# Reading a nanobody interface on a fructose phosphotransferase

Our target was protein-N(pi)-phosphohistidine--D-fructose phosphotransferase, or possibly one domain of it, a component of the bacterial machinery that phosphorylates fructose during uptake. The binder was a nanobody of 119 residues.

Here is the target: MKIVGVAACITGVAHTYMAQEAIEQECKKRGYDVKVETQGGMGIENELSEDEIAEADVVILAIAIGIEGVERFEDKEDAGLVISLNPAEVVRDPAAIIDRAEKLAS

And here is the starting nanobody: QVQLVESGGGLVQPGGSLRLSCAASGSISSMDFLGWYRQAPGEQRESVASMLRSGTTHYADSVKGRFTISRDNAKNTVALQMNSLKPEDTAVYYCHAVRLLGDGLVYYWGQGTQVTVSS

Predicted starting complex, target first:
């Protein structure tokens, strides 16, 4: 299974990096391919390409603010393959979020 | 309740080095995020370096290759080694930690230590 995500938060980098790590660690634990872009006080890091988004089975938007390039995800959203939530929700229970991703892709 | 106290600040010439230390009154190994922030007069506080529970580190572009964050779980300290200091590094430096407790996040800040880089 291939998962891509974006983590973004208003209040500095802590929630952003914590959410990125939570998604990545849970995906690696399950043997999934994962890439999480961050958008925050240090700009865009680990940016997703169009091909990476197209190849993904599910998109996770762990965001508390509007993000740059949200239109990149329009096709996945139309297909019902996007999960949107706050970064803090991901940090609290990353396993539950990846469980939701598995159900969407099945 | 965890308290954070920074030390190691001071006056240094351009090109010099300083090592900041942050002592915690509670367990630092239980933190989900450890970081150093800085604030110059009239500026917003900005992230300088961070370390996640996994040991993964992140650095601002302006300090990459010059600054190193580290932790010592046995001494309950987090440190910032600052090399090749520049006048623009002049700021108050703050130690920061975040921990997930139950369904909430708990934030800790130190009171800061002044770093001045000047000839």
């Amino acid at each position: 299974m291939k998962i891509v995500g974006v983590a973004a938060c208003i209040t500095g980098v802590a929630h952003t990096y914590m959410a990125q790590e939570a998604i990545e660690q849970e995906c690696k634990k399950r043997g999934y391919d994962v890439k999480v872009e961050t958008q925050g006080g240090m700009g865009i890091e680990n940016e997703l390409s169009e091909d990476e988004i197209a190849e993904a089975d599910v998109v996770i938007l762990a965001i508390a603010i509007g993000i740059e390039g949200v239109e990149r995800f329009e096709d996945k959203e139309d297909a019902g393959l996007v999960i949107s939530l706050n970064p803090a929700e991901v940090v609290r229970d990353p396993a539950a979020i990846i469980d939701r991703a598995e159900k969407l892709a099945s | 309740q965890v308290q954070l106290v920074e030390s190691g600040g001071g006056l240094v010439q351009p090109g010099g080095s300083l090592r900041l230390s942050c002592a915690a009154s509670g367990s630092i190994s239980s933190m989900d995020f450890l970081g150093w922030y800085r604030q110059a007069p009239g500026e917003q506080r900005e992230s300088v370096a961070s370390m996640l529970r996994s040991g993964t580190t992140h650095y601002a572009d302006s300090v990459k290759g010059r600054f190193t964050i580290s932790r010592d779980n046995a001494k309950n300290t987090v440190a910032l080694q600052m090399n090749s200091l520049k006048p623009e590094d002049t700021a108050v430096y703050y130690c920061h930690a975040v921990r997930l407790l139950g369904d909430g996040l708990v934030y800790y800040w130190g009171q800061g230590t002044q770093v001045t880089v000047s000839s």

The site was mostly helical. One stretch of the target supplied Ala14, His15, Tyr17, Met18, Gln20, Glu21 and Gln25, and another supplied Ala88, Val91 and Arg92, with Gly12, Val13 and Met42 in loops nearby. Residues are numbered sequentially along each chain, without an antibody numbering scheme.

Every structure and every effect on binding you will meet here was computed, and none was measured. In each trial a script made one or more swaps in the best nanobody so far, which I will call the parent.

## Facing the target's Met18, Tyr17 and Arg92

In trial 1, Val98 to Thr, applied to the starting nanobody, yielded a looser predicted binder. Val98, in CDR3, had rested against the target's Met18, and the variant found no reliable binding pose. Threonine has nearly the shape of valine, with a hydroxyl replacing a methyl. That polarity may have been unwelcome beside a methionine in this parent, but there was no dependable structure in which to check.

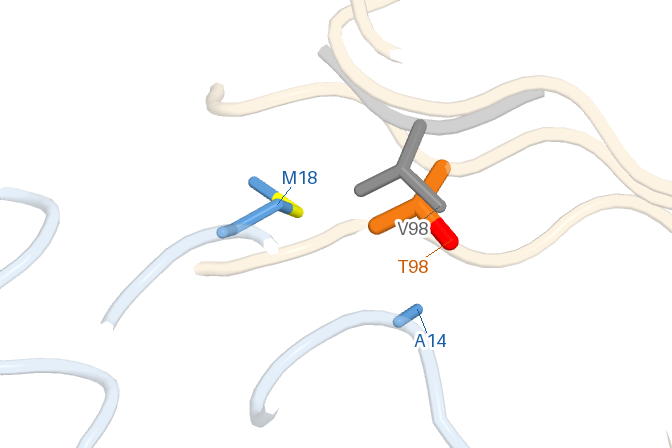
Val98 to Thr near the target's Ala14 and Met18, with the old side chain in gray, the new one in orange and target residues in blue. Throughout, dashed lines are the polar contacts of just the one model drawn; the text goes by what most predictions agree on, which may be fewer bonds.

In trial 2, the His58 to Phe variant was predicted to perform worse against the target than the parent. His58, in CDR2, had lain against the target's Tyr17, and with phenylalanine the placement of the nanobody became uncertain. Both side chains are flat rings, so I would infer that being aromatic was not enough. Histidine's smaller ring or its polar nitrogens may have mattered.

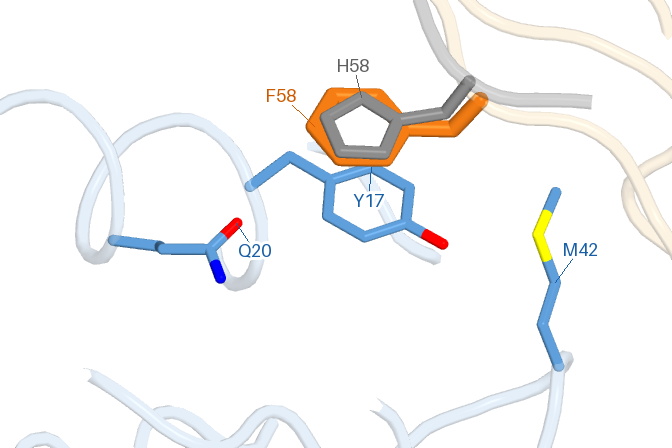
His58 to Phe, with the target's Tyr17, Gln20 and Met42.

Trial 3 was Asp103 to Arg, which underperformed the parent in the prediction. This CDR3 aspartate had only grazed the target's Arg92, and the variant had no trustworthy pose. The swap turned a negative charge positive next to an arginine, so repulsion is a plausible reading. We stayed with the starting design.

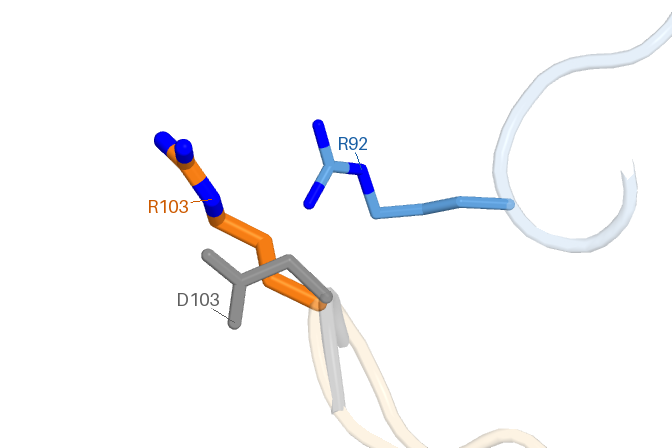
Asp103 to Arg, with the target's Arg92.

## CDR1 and the surface around the target's Met18 and His15

For Ile28 to Asp, in trial 4, the model reported improved binding. Neither residue at this CDR1 position made steady contact with the target, and elsewhere the binder's Asp32 lost its contact with the target's Met18. The contacts therefore did not explain the gain, though an indirect effect on the loop is possible. Asp28 was carried forward in the new parent.

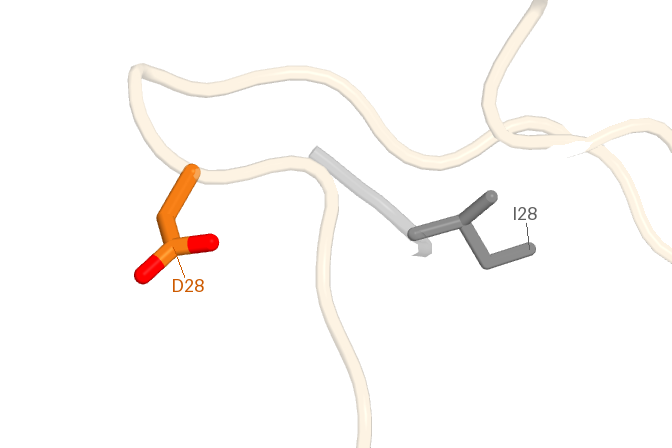
Ile28 to Asp, with the old binder laid onto the new pose and no target residue close enough to draw.

Trial 5 applied Val98 to Thr to this new parent, and basically it pushed predicted binding far downward. Valine had again been leaning on the target's Met18, and again the threonine variant could not be placed with confidence. Having Asp28 did not make the swap tolerable, and Val98 stayed.

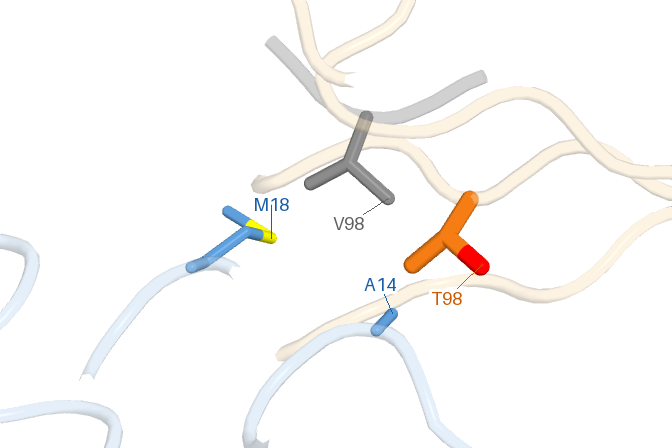
Val98 to Thr, with the target's Ala14 and Met18.

In trial 6, Leu52 to Phe, Tyr59 to Ile and Leu105 to Arg together yielded a much looser predicted binder. In CDR2, Leu52 had nestled among the target's Tyr17, Met18 and Glu21, while Tyr59 had brushed its Met42. In CDR3, Leu105 had lightly touched the target's His15, Met18, Ala88 and Val91. No convincing pose remained. A bulky ring might have crowded position 52, or a charge might have been out of place among the largely nonpolar neighbours of position 105, but we could not separate the causes.

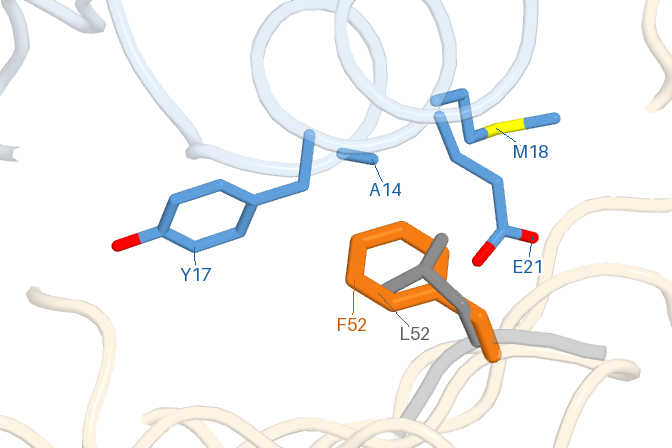
Leu52 to Phe, with the variant laid onto the earlier design's pose beside the target's Ala14, Tyr17, Met18 and Glu21.

In trial 7, the variant with Leu34 to Met, Val98 to Thr and Tyr107 to Asp was predicted to perform far better than the parent. Position 34, in CDR1, had no steady target contact before or after. Thr98 sat against the target's Met18, as valine had. In CDR3, Asp107 both touched and hydrogen-bonded to the target's His15, as tyrosine had.

The new contacts appeared elsewhere. The binder's Asp32 returned to the target's Met18, Thr56 formed a hydrogen bond to the target's Glu21, and Leu105 settled against the target's Ala88. A carboxylate is a good partner for histidine, especially a protonated one, and a shorter side chain may have let the surfaces sit closer. Still, this trial alone could not credit any one swap. All three entered the new parent.

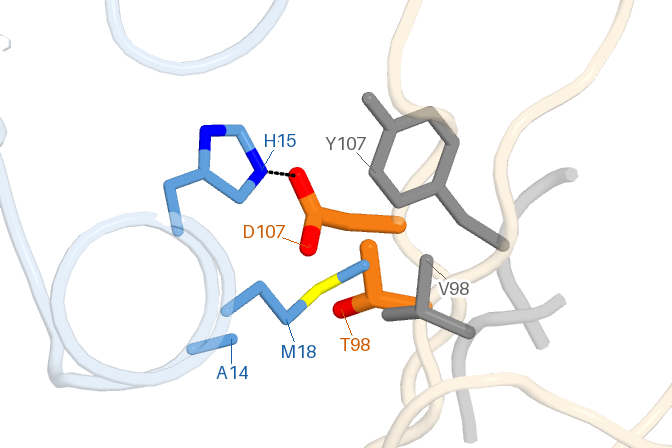
Val98 to Thr and Tyr107 to Asp, with the target's Ala14, His15 and Met18.

## Along CDR2 and CDR3

Trial 8 combined Arg53 to Lys, Arg99 to Leu and Gly104 to Glu, and its predicted standing roughly matched the parent's. Position 53 in CDR2 and positions 99 and 104 in CDR3 made no steady target contact with either their old or new side chains, which may be why even changes of charge passed unnoticed. The binder's Leu100 picked up a contact with the target's Val91, without an evident benefit. We kept the parent.

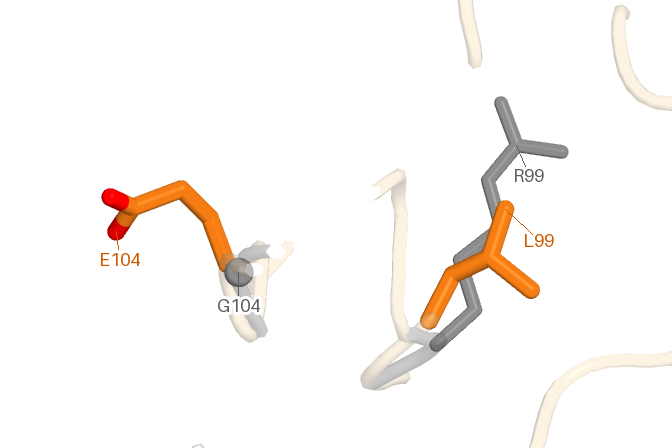
Gly104 to Glu and Arg99 to Leu, with no target residue close enough to draw.

For Arg53 to Lys, Leu101 to Ile and Gly104 to Glu, in trial 9, the model gave essentially unaltered binding. Like the other two positions, 101 in CDR3 held no lasting contact with the target, so its change in branching probably had little to disturb. The binder's Leu100 again reached the target's Val91, and again the parent stood.

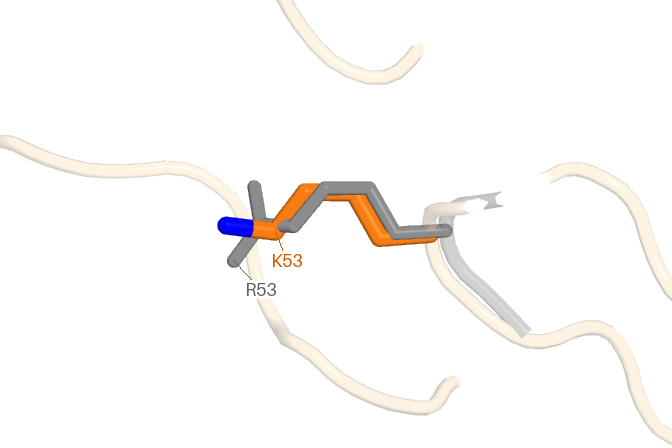
Arg53 to Lys, with no target residue near enough to be shown.

Trial 10 was the reversal, Thr98 to Val, and basically it pushed predicted binding nowhere. Valine kept the contact with the target's Met18 and added one with its His15. This told us that threonine was not needed for the gain in trial 7, leaving Met34, Asp107 or their combination as the likely source. It also showed how much context mattered: threonine had been costly in the earlier parents, yet was interchangeable with valine in this one. Thr98 remained.

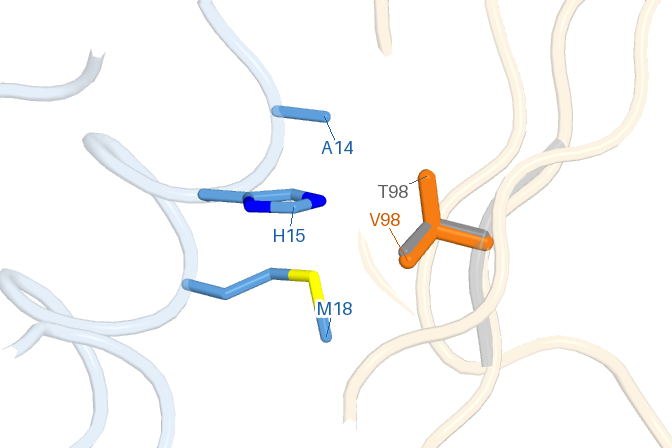
Thr98 to Val, with the target's Ala14, His15 and Met18.

## Around Phe33, and across the three loops

In trial 11, Phe33 to Tyr, Leu52 to Val and Tyr59 to Ser yielded a looser predicted binder. Phe33, in CDR1, had covered the target's Val13, Ala14 and Met18, and tyrosine let go of Val13. The shorter Val52 kept the target's Tyr17 and Glu21 but no longer reached Met18. Ser59 skimmed the target's Met42, much as tyrosine had. The hydrogen bond from the binder's Thr56 to the target's Glu21 disappeared, while the backbone of the binder's Ser54 gained one to that glutamate. Thinner nonpolar packing seems a reasonable explanation, although no swap was isolated.

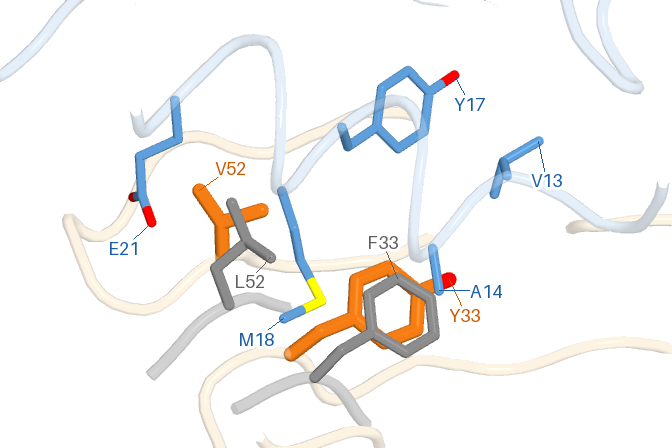
Phe33 to Tyr and Leu52 to Val, with the target's Val13, Ala14, Tyr17, Met18 and Glu21.

In trial 12, the variant with Phe33 to Tyr, Tyr59 to Glu and Leu105 to Tyr was predicted to perform far worse than the parent. Tyr33 held only the target's Ala14, giving up Val13 and Met18, and Glu59 lost the faint touch on its Met42. Tyr105 kept the target's His15 and Ala88, traded Val91 for Met18, and hydrogen-bonded to the backbone of Ala88.

Elsewhere, the binder's Leu100 gained the target's Val91, and the backbone of Gly102 bonded to the target's Arg92. But the binder's Tyr37 stopped packing against the target's Gly12, and Asp107 stopped packing against its His15. The new hydrogen bonds apparently could not make up for the disturbed fit, and the parent was retained.

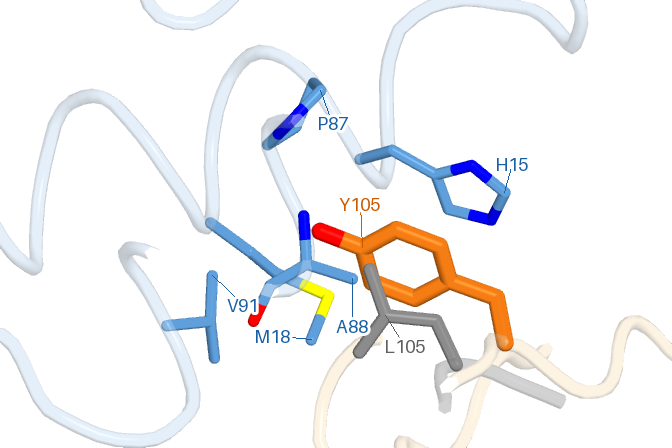
Leu105 to Tyr, with the target's His15, Met18, Pro87, Ala88 and Val91.

Trial 13 brought together Ser30 to Ile, Leu101 to Ile and Gly104 to Glu, and the result about matched the parent in the prediction. Position 30, in CDR1, engaged the target no more as isoleucine than as serine, and the two CDR3 positions also stayed without steady contacts. The binder's Leu100 met the target's Val91 once more. The added hydrophobic side chain presumably had nothing on the target to bury itself against, and none of the swaps was kept.

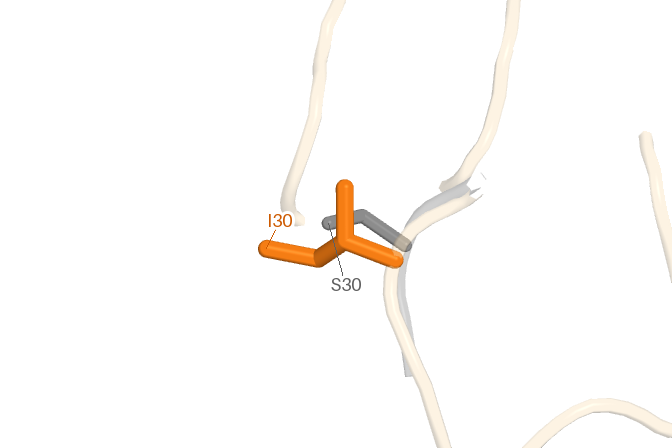
Ser30 to Ile, with no target residue close enough to draw.

For Arg53 to Lys alone, in trial 14, the model returned about the same binding as for the parent. The swap preserved the positive charge, and neither side chain held on to the target. That agreed with the combinations in which it had appeared, and Arg53 stayed.

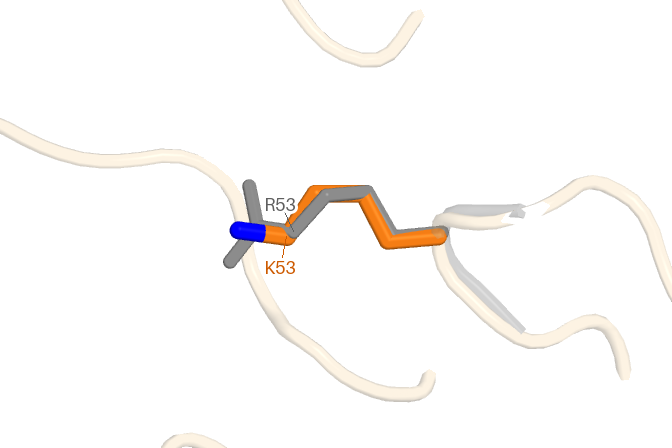
Arg53 to Lys, with no target residue within drawing range.

Trial 15 tested Gly104 to Glu alone, and basically it left predicted binding where it was. Neither residue made a stable target contact, and the loop seemed able to accept both a side chain and a negative charge here. Compare the neighbouring position 103, where a charge reversal near the target's Arg92 had hurt the starting design. Gly104 stayed.

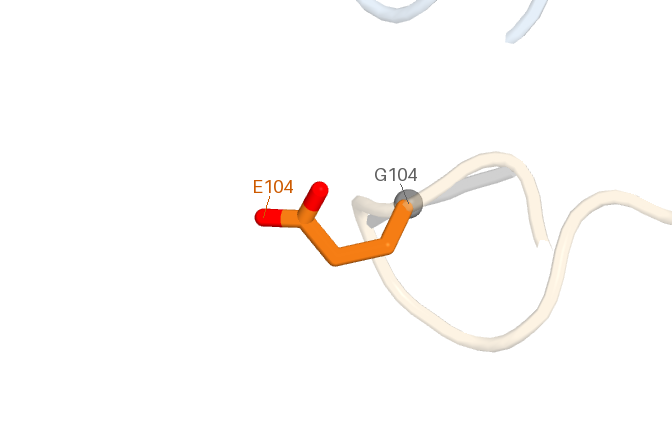
Gly104 to Glu, with no target residue near enough to be shown.

## Facing the target's His15 and Tyr17

In trial 16, Phe33 to Trp, Leu52 to His and Asp107 to Thr yielded a far looser predicted binder, with no dependable pose. In the parent, Phe33 and Leu52 had both pressed on the target's Met18 and its neighbours, and Asp107 had bonded to the target's His15. The swaps enlarged the first residue, made the second polar and removed the charge from the third. Any of those might have been enough to unseat the nanobody.

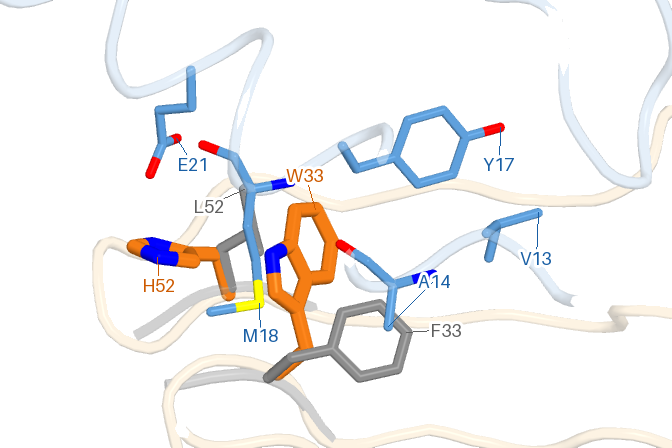
Phe33 to Trp and Leu52 to His, with the variant laid onto the earlier design's pose beside the target's Val13, Ala14, Tyr17, Met18 and Glu21.

In trial 17, the Asp107 to Asn variant was predicted to perform far worse than the parent. Where aspartate had packed against the target's His15 and hydrogen-bonded to it, asparagine made only glancing contact. The two are almost the same size, so this comparison pointed to the carboxylate itself. Neutral tyrosine had also bonded to His15, so charge was not the only way to make that bond, but a short side chain here seemed to need it. Asp107 stayed.

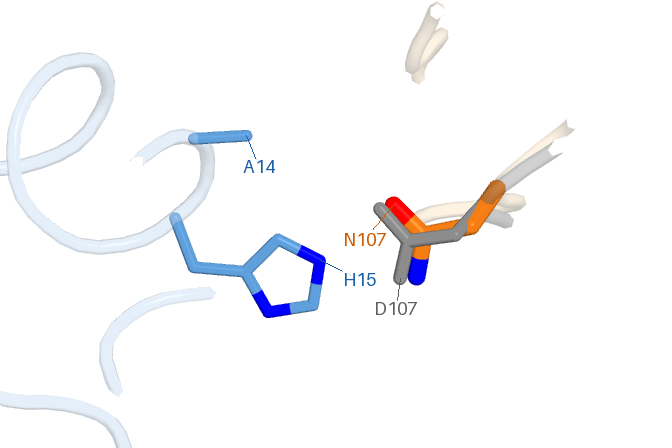
Asp107 to Asn, with the target's Ala14 and His15.

Trial 18 was His58 to Val, which underperformed the parent by a wide margin in the prediction. Valine still lay against the target's Tyr17, so the contacts alone did not account for the loss. Taken with the phenylalanine result, it suggested that histidine's particular mix of shape and polarity suited this spot better than either purely nonpolar replacement.

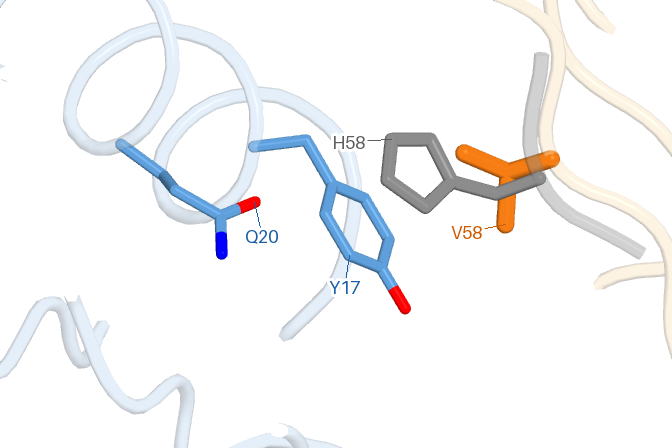
His58 to Val, with the target's Tyr17 and Gln20.

## The whole interface

The best design overall was the one from trial 7, carrying Ile28 to Asp, Leu34 to Met, Val98 to Thr and Tyr107 to Asp. It was predicted to bind far better than the start, with moderate confidence in the modelled interface.

Here is its sequence: QVQLVESGGGLVQPGGSLRLSCAASGSDSSMDFMGWYRQAPGEQRESVASMLRSGTTHYADSVKGRFTISRDNAKNTVALQMNSLKPEDTAVYYCHATRLLGDGLVDYWGQGTQVTVSS

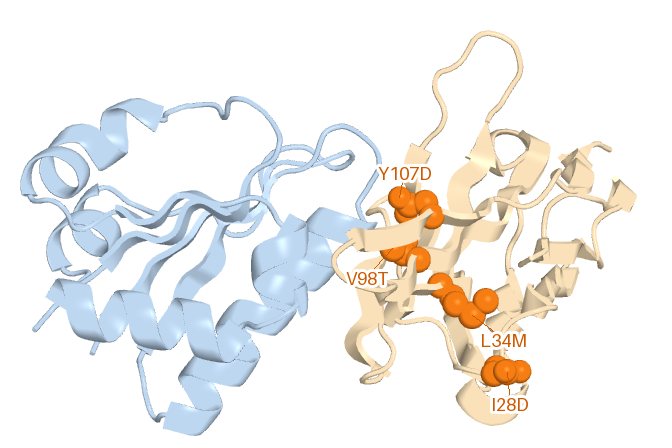
The final complex, with the target in pale blue, the binder in pale orange and the side chains that differ from the start as orange spheres.

So what did this target want? The predictions favored aspartate at binder position 107, facing the target's His15, and histidine at 58, against its Tyr17. Single swaps supported both choices. They also favored a nonpolar cover over the target's Val13, Ala14 and Met18, supplied by Phe33 and Leu52, with Leu105 against the target's His15, Ala88 and Val91, though those positions were only ever changed in combinations. Position 98 suited a small branched side chain against the target's Met18: valine in every parent, and threonine only once Met34 and Asp107 were present.

Around that core, the model placed the binder's Ser54 and Thr56 in hydrogen bonds with the target's Glu21, and Leu100 and Asp103 against its Arg92. The framework took part too, with Tyr37 and Ser47 at the target's Val13 and Ala60 at its Met42. Asp28 was favored for reasons the contacts did not reveal, and Met34 was never tested alone. Positions 30, 53, 99, 101 and 104 tolerated the swaps tried, without predicted gain.

The predictions argued against asparagine at 107, phenylalanine or valine at 58, and arginine at 103. More tentatively, they argued against changing the size or polarity of Phe33, Leu52 and Leu105, even when the replacement offered a new hydrogen bond.